The target was the MxaD protein.

Target sequence: MLNRLTAGWWPRLLTVLALGALVAWPAQAHGPTRQKVVETITIDAPAATVWARIKNFDALKDWHPAVATSPADKGNAEGSVRQVGLKGGGALVESLERYDDAAMRYSYRAKDGGALPVTNYTSTISVSGTGATATVEWRGAFYRAYPNNDPPPDKNDEAAVKAVTGVYQSGLANLKKLVEGK

Starting binder sequence: DEEEKKKKLKKMVKGMKEAAKEYFGDEEKYKEFVKELEELAKKGSYAAAIYYFFRSLAEMIKESQ

Backbone model:
Amino acid sequence: MLNRLTAGWWPRLLTVLALGALVAWPAQAHGPTRQKVVETITIDAPAATVWARIKNFDALKDWHPAVATSPADKGNAEGSVRQVGLKGGGALVESLERYDDAAMRYSYRAKDGGALPVTNYTSTISVSGTGATATVEWRGAFYRAYPNNDPPPDKNDEAAVKAVTGVYQSGLANLKKLVEGK
Amino acid sequence: DEEEKKKKLKKMVKGMKEAAKEYFGDEEKYKEFVKELEELAKKGSYAAAIYYFFRSLAEMIKESQ
Repeated sequence: MLNRLTAGWWPRLLTVLALGALVAWPAQAHGPTRQKVVETITIDAPAATVWARIKNFDALKDWHPAVATSPADKGNAEGSVRQVGLKGGGALVESLERYDDAAMRYSYRAKDGGALPVTNYTSTISVSGTGATATVEWRGAFYRAYPNNDPPPDKNDEAAVKAVTGVYQSGLANLKKLVEGK
Repeated sequence: DEEEKKKKLKKMVKGMKEAAKEYFGDEEKYKEFVKELEELAKKGSYAAAIYYFFRSLAEMIKESQ
């Protein structure tokens, strides 16, 4: 039996819950709010063709316009670490969490957002579609980089959302351009 | 040390300009991009310069389609 419901911690758990309720933090207990970005693009090509361009975890440099380098130490194996070097400077270190070639999807995470003003970043990119048209979906979930109240403008929720949105939109737009030959 | 910061700043701006150039089809828009990028870098706003670079790439690529 899993130890999640161990009797040894039950009395302390109830005490902690009661103290949490007594603090009554409905508004201020939500310092960092989990942010989400979802970007999609339609590409006039079969899904398998689009997936072939992005399926390798280390291929980011080959399709994202801002990426100079993107080696992955274990390729597409789960736990592979991708070192992303940006053309304009800065870096990201990302770990491959799940890889599903048949579903045309992979997920990855970064605890530290590196060059991006985010923390606890997770992301999934996937390709879907039938026939001659594909949809690429790139989604992320994350927190702002500054965890305390009154974050500075360059590390607040808006900065985090704008940065991730820019990364996704520029990457997806260039992927469409590359695949469609435009 | 101040000279080293200047070198790193120049290298960053040069890299961003080179990376972005192929995505601008309008020379005047490219010149405006370069000017703003250099102003942000002069202010020491590296995070803002990086964000502006990403946004500008996305805008130009979308306009080219």

All structures and effects described here are unverified predictions from a structural model, not measurements.

Trial 1 applied M16T/A58N to the starting binder, the initial reference, and was predicted to destabilize the complex severely. Binder M16, in helix 1, had rested against target G88, and A58, in helix 3, against target Q169 and S170. The variant had no reliable pose. Both edits put polar groups at nonpolar positions, but their effects could not be separated.

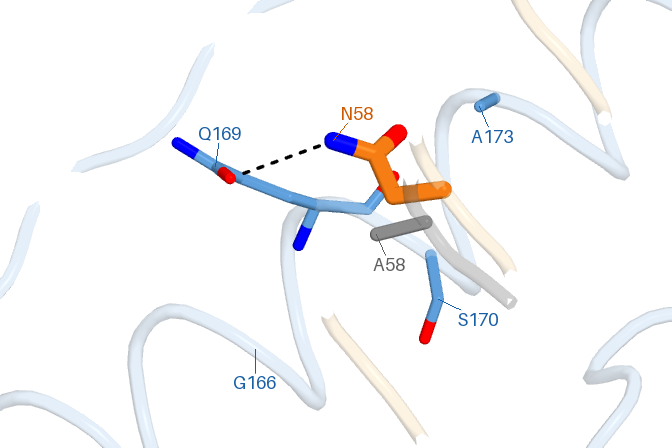
A58N near target G166, Q169, S170 and A173, with the old side chain gray, the new one orange and target residues blue. These views use one predicted model apiece and draw its polar contacts as dashes; the text follows the consensus of the predictions, so the two can differ.

Trial 2 made the edit M16V, and predicted binding was greatly reduced. No dependable pose emerged, so replacing this methionine was enough to upset the modelled complex. Valine, short and branched like threonine, may have failed to reach target G88 or to support the binder's own fold.

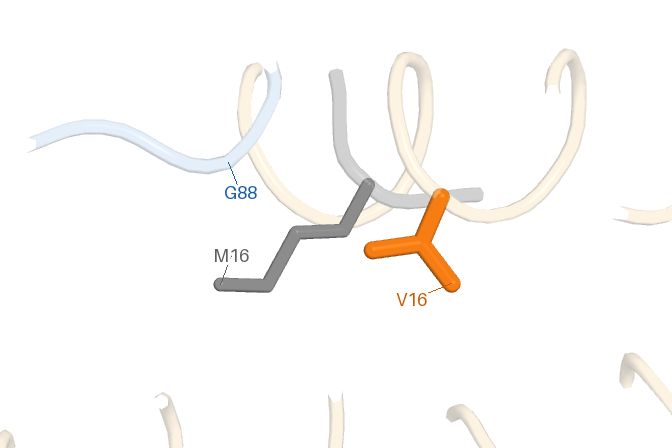
M16V near target G88, with the variant laid onto the reference pose.

In trial 3, A58G left predicted binding essentially unchanged. Alanine had nestled against target Q169 and S170, whereas glycine only grazed target S170 and A173. The methyl group apparently contributed little, and the reference was kept.

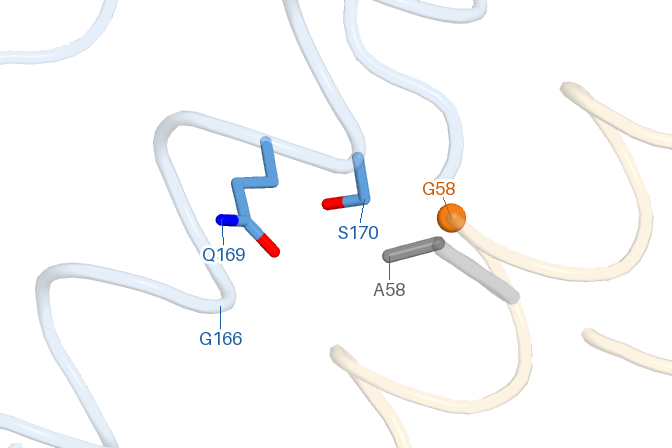
A58G beside target G166, Q169 and S170.

The edit in trial 4, I61M, was expected to reduce affinity. From helix 3, isoleucine had bridged P65 in a target loop and A173 and N174 in a target helix. Methionine kept the helix contacts but lost P65, suggesting that the branched side chain spanned this gap better.

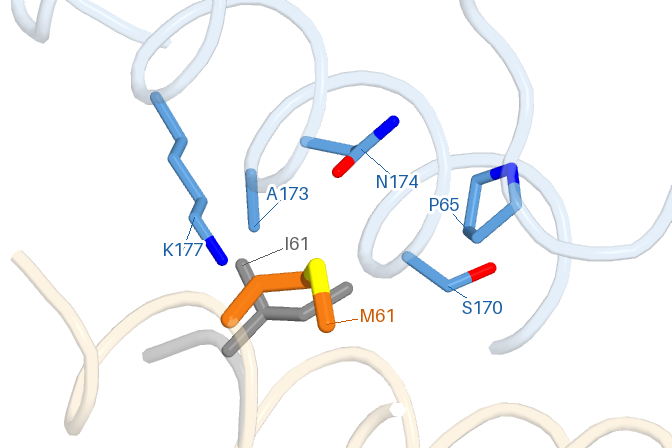
I61M among target P65, S170, A173, N174 and K177.

Trial 5 combined Y51D/I61Y and was predicted to be strongly deleterious. Binder Y51, in helix 3, had lain against target K162, and the variant could not be placed with confidence. Aspartate might complement a lysine's charge, but it offers little surface for packing, while tyrosine may have crowded the space held by binder I61. Either edit could have been responsible.

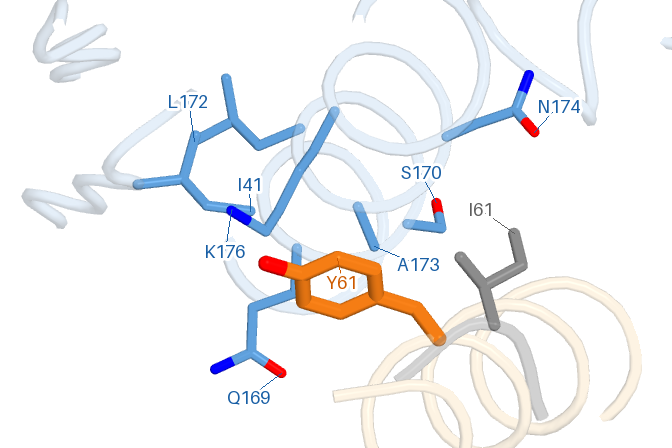
I61Y, laid onto the reference pose, with target I41, Q169, S170, L172, A173, N174 and K176.

Trial 6 introduced F54I/R55N into helix 3, and predicted binding was improved. Binder F54 had touched target H64, A66, G166 and V167, while isoleucine engaged only G166 and V167. Binder R55 had made no lasting contact, and asparagine just brushed target K162 and G166. Elsewhere, binder M12 gained contact with target G89, and binder F53 with target K87. Removing the ring may have let the binder settle differently, although this trial alone could not apportion the gain. Both edits were carried forward in the new reference.

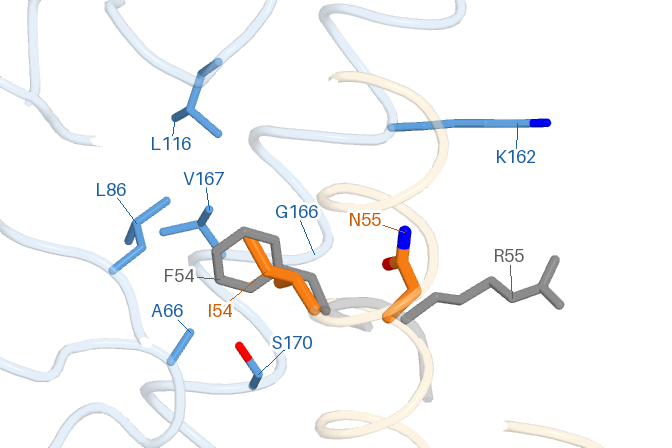
F54I/R55N with target A66, L86, L116, K162, G166, V167 and S170.

With F53L/L57F, in trial 7, the binder was predicted to bind far worse. In helix 3 of the reference, F53 met target A66 and K87, and L57 met target P65 and A66. Exchanging the two side chains left no convincing pose. Since the composition was the same, the placement of ring and aliphatic chain against these loops seemed to matter more than overall hydrophobicity.

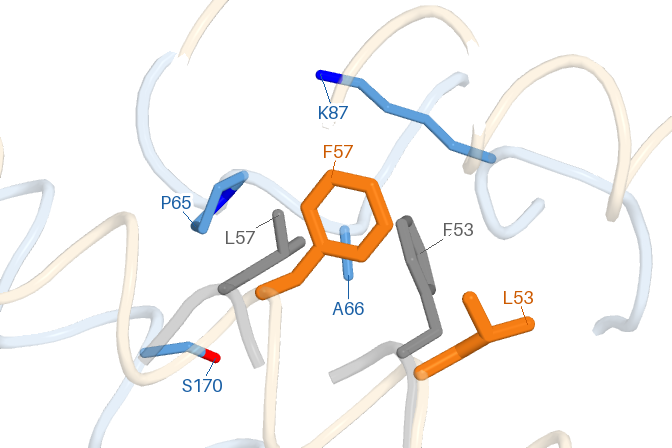
F53L/L57F, laid onto the reference pose, near target P65, A66, K87 and S170.

Trial 8 tested K62R, which was predicted to destabilize the complex. At this helix 3 position, lysine and arginine both carried a positive charge and both hydrogen-bonded to target Q169. The contacts did not explain the loss.

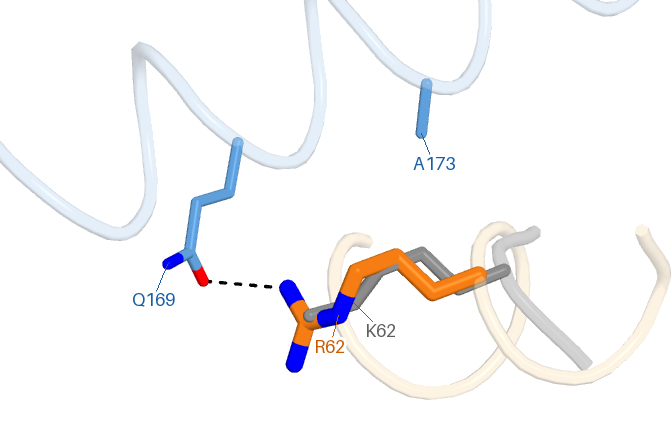
K62R beside target Q169 and A173.

In trial 9, the reversion I54F was expected to reduce affinity. The ring again reached target H64 and A66, and binder I61 and Q65 picked up target K177. However, binder M12, F53 and L57 lost their contacts with target G89, K87 and A66, respectively. Because binder N55 was retained, this comparison isolated a preference for isoleucine over phenylalanine, perhaps because the ring held its neighbors away from the target loops.

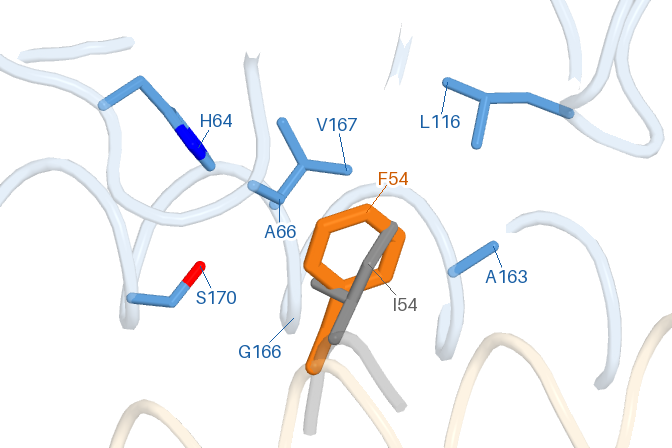
I54F among target H64, A66, L116, A163, G166, V167 and S170.

Trial 10 paired F53Y/A58L, and predicted binding was sharply reduced. No trustworthy pose remained. One edit added a hydroxyl to the ring that had met target A66 and K87, and the other added bulk where alanine had sat close to target Q169 and S170. Crowding at either site was plausible.

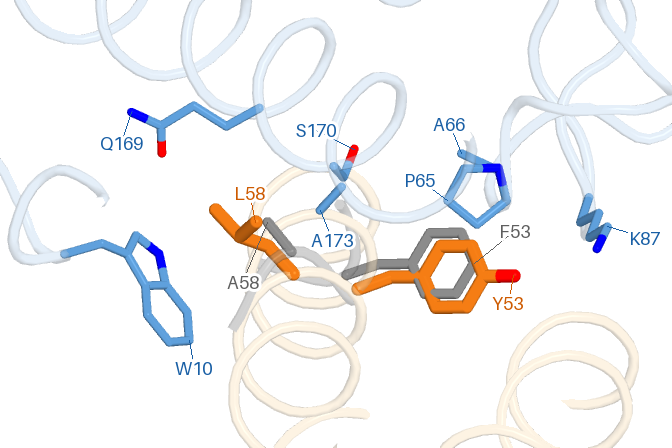
F53Y/A58L with target W10, P65, A66, K87, Q169, S170 and A173.

The edit in trial 11, E36K, was predicted to be neutral and was not retained. Neither side chain at this helix 2 position made sustained contact with the target, which probably explained why reversing the charge mattered so little.

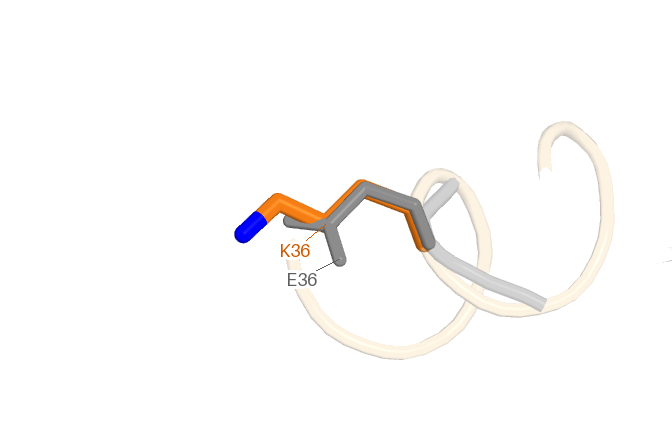
E36K, with no target residue close enough to be drawn.

Trial 12 made the edit I54Y and was predicted to be deleterious. Like phenylalanine, tyrosine added target H64 and A66 to the contacts with G166 and V167. The pose shifted, and binder I61 and Q65 gained target K177, while binder M12, F53 and L57 lost the same loop contacts as in trial 9. The shared pattern implicated the aromatic ring more than the hydroxyl.

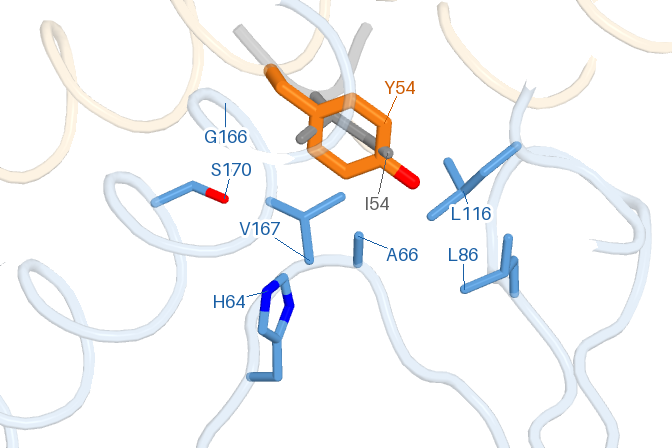
I54Y among target H64, A66, L86, L116, G166, V167 and S170.

In trial 13, L57V/I61F was expected to reduce affinity greatly. Binder L57 and I61 had both leaned on target P65, and the variant's placement was uncertain. Shortening one side chain and enlarging the other may have spoiled their joint fit around the proline, though neither edit was tested alone.

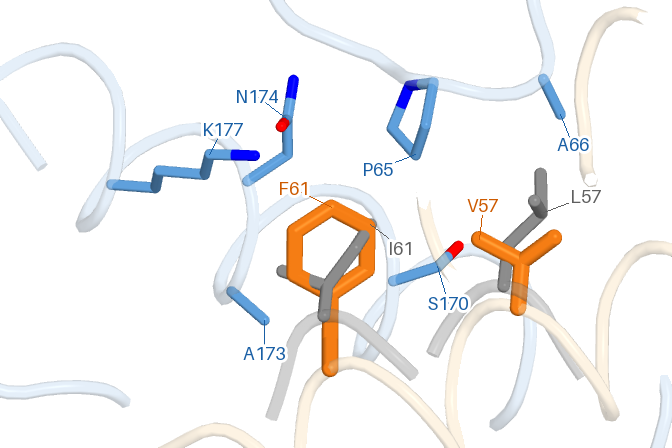
L57V/I61F with target P65, A66, S170, A173, N174 and K177.

Trial 14 combined I54A/A58L and was predicted to destabilize the complex severely, again without a credible pose. Alanine at binder position 54 would cover less of target G166 and V167, and leucine at position 58 could crowd target Q169 and S170. Every enlargement of binder A58 had accompanied a large predicted loss, but always alongside another edit.

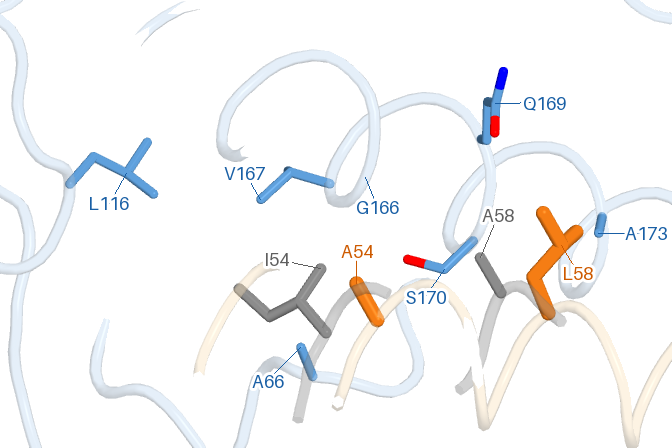
I54A/A58L with target A66, L116, G166, V167, Q169, S170 and A173.

With S45K, in trial 15, predicted binding was about the same. Neither serine nor lysine, in the loop before helix 3, engaged the target consistently. Binder Y51 lost its contact with target K162 at little apparent cost, and the reference stood.

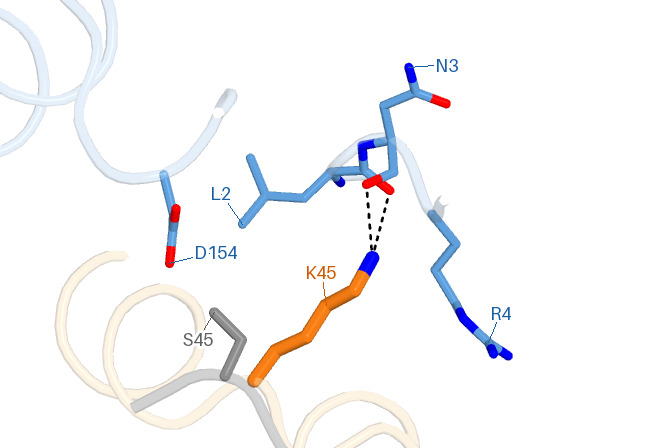
S45K with target L2, N3, R4 and D154.

Trial 16 introduced S64I, and the binder was predicted to bind worse. Serine, at the end of helix 3, had lightly touched target K177, whereas isoleucine found no stable partner. Binder A47 and I50 gained contacts with target P117 and A115, respectively, so the contacts gave no clear reason for the decline. An exposed hydrophobic side chain may simply have suited this position poorly.

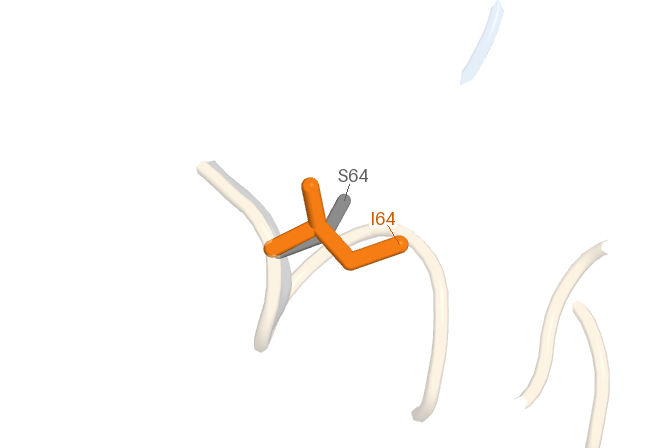
S64I, with the old binder laid onto the new pose and no target residue close enough to be drawn.

In trial 17, S45H was predicted to be neutral and was set aside. Histidine, like serine and lysine at this loop position, stayed largely clear of the target. Binder Y51 gained target A159 while binder F53 lost target K87, with no evident net effect.

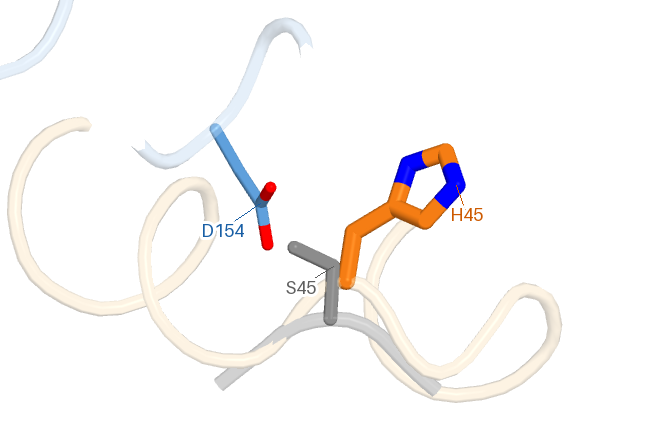
S45H with target D154.

Trial 18 made the edit I54L, which was expected to enhance affinity greatly. Leucine lay against target G166 and V167, as isoleucine had, and the differences appeared elsewhere. Binder Y46 and A47, at the start of helix 3, formed backbone hydrogen bonds to target D154, and binder I61 reached target K177. Binder M12 and F53 gave up target G89 and K87, respectively. Leucine branches farther from the backbone and favors helices more than isoleucine does, which may have seated helix 3 so that both ends engaged the target. This variant became the reference.

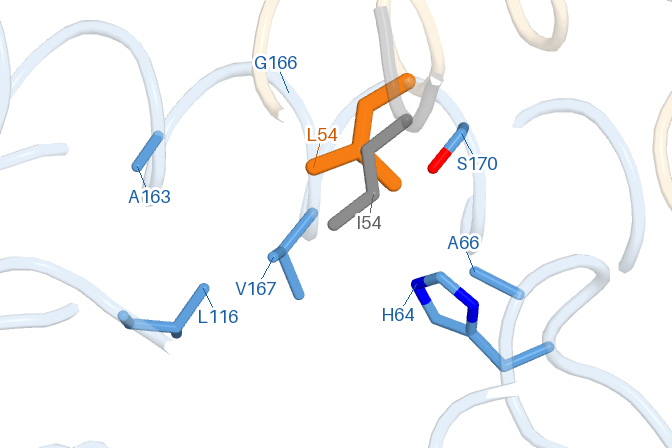
I54L among target H64, A66, L116, A163, G166, V167 and S170.

The best design overall thus differed from the start by F54L/R55N. It was predicted to bind far better, and its interface was modelled with confidence.

Final binder sequence: DEEEKKKKLKKMVKGMKEAAKEYFGDEEKYKEFVKELEELAKKGSYAAAIYYFLNSLAEMIKESQ

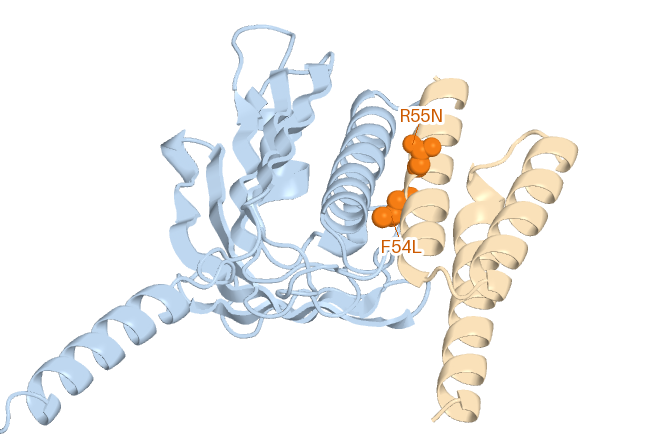
The final complex, with the target pale blue, the binder pale orange and the side chains that differ from the start as orange spheres.

Against MxaD, the predictions favored an interface carried mainly by binder helix 3. Position 54 needed a medium-sized aliphatic side chain over target G166 and V167, with leucine ahead of isoleucine and both ahead of aromatic rings. Binder F53 and L57 covered target A66, with L57 and the branched I61 sharing target P65, and I61 extending to target A173, N174 and K177. A small residue, alanine or glycine, suited position 58 opposite target S170. Backbone hydrogen bonds from binder Y46 and A47 to target D154 secured one end of the helix, with binder Y51 against target K162 nearby. From helix 1, A19 and Y23 met target K87 and P65, respectively.

The predictions argued against valine in place of binder M16, although that methionine was not among the final contacts, and against methionine at 61, arginine at 62 and isoleucine at 64. Paired edits also suggested avoiding bulk at 58, rings at 57 or 61, and replacement of F53, though these effects were never isolated. Binder positions 36 and 45 tolerated the edits tried but offered no predicted gain.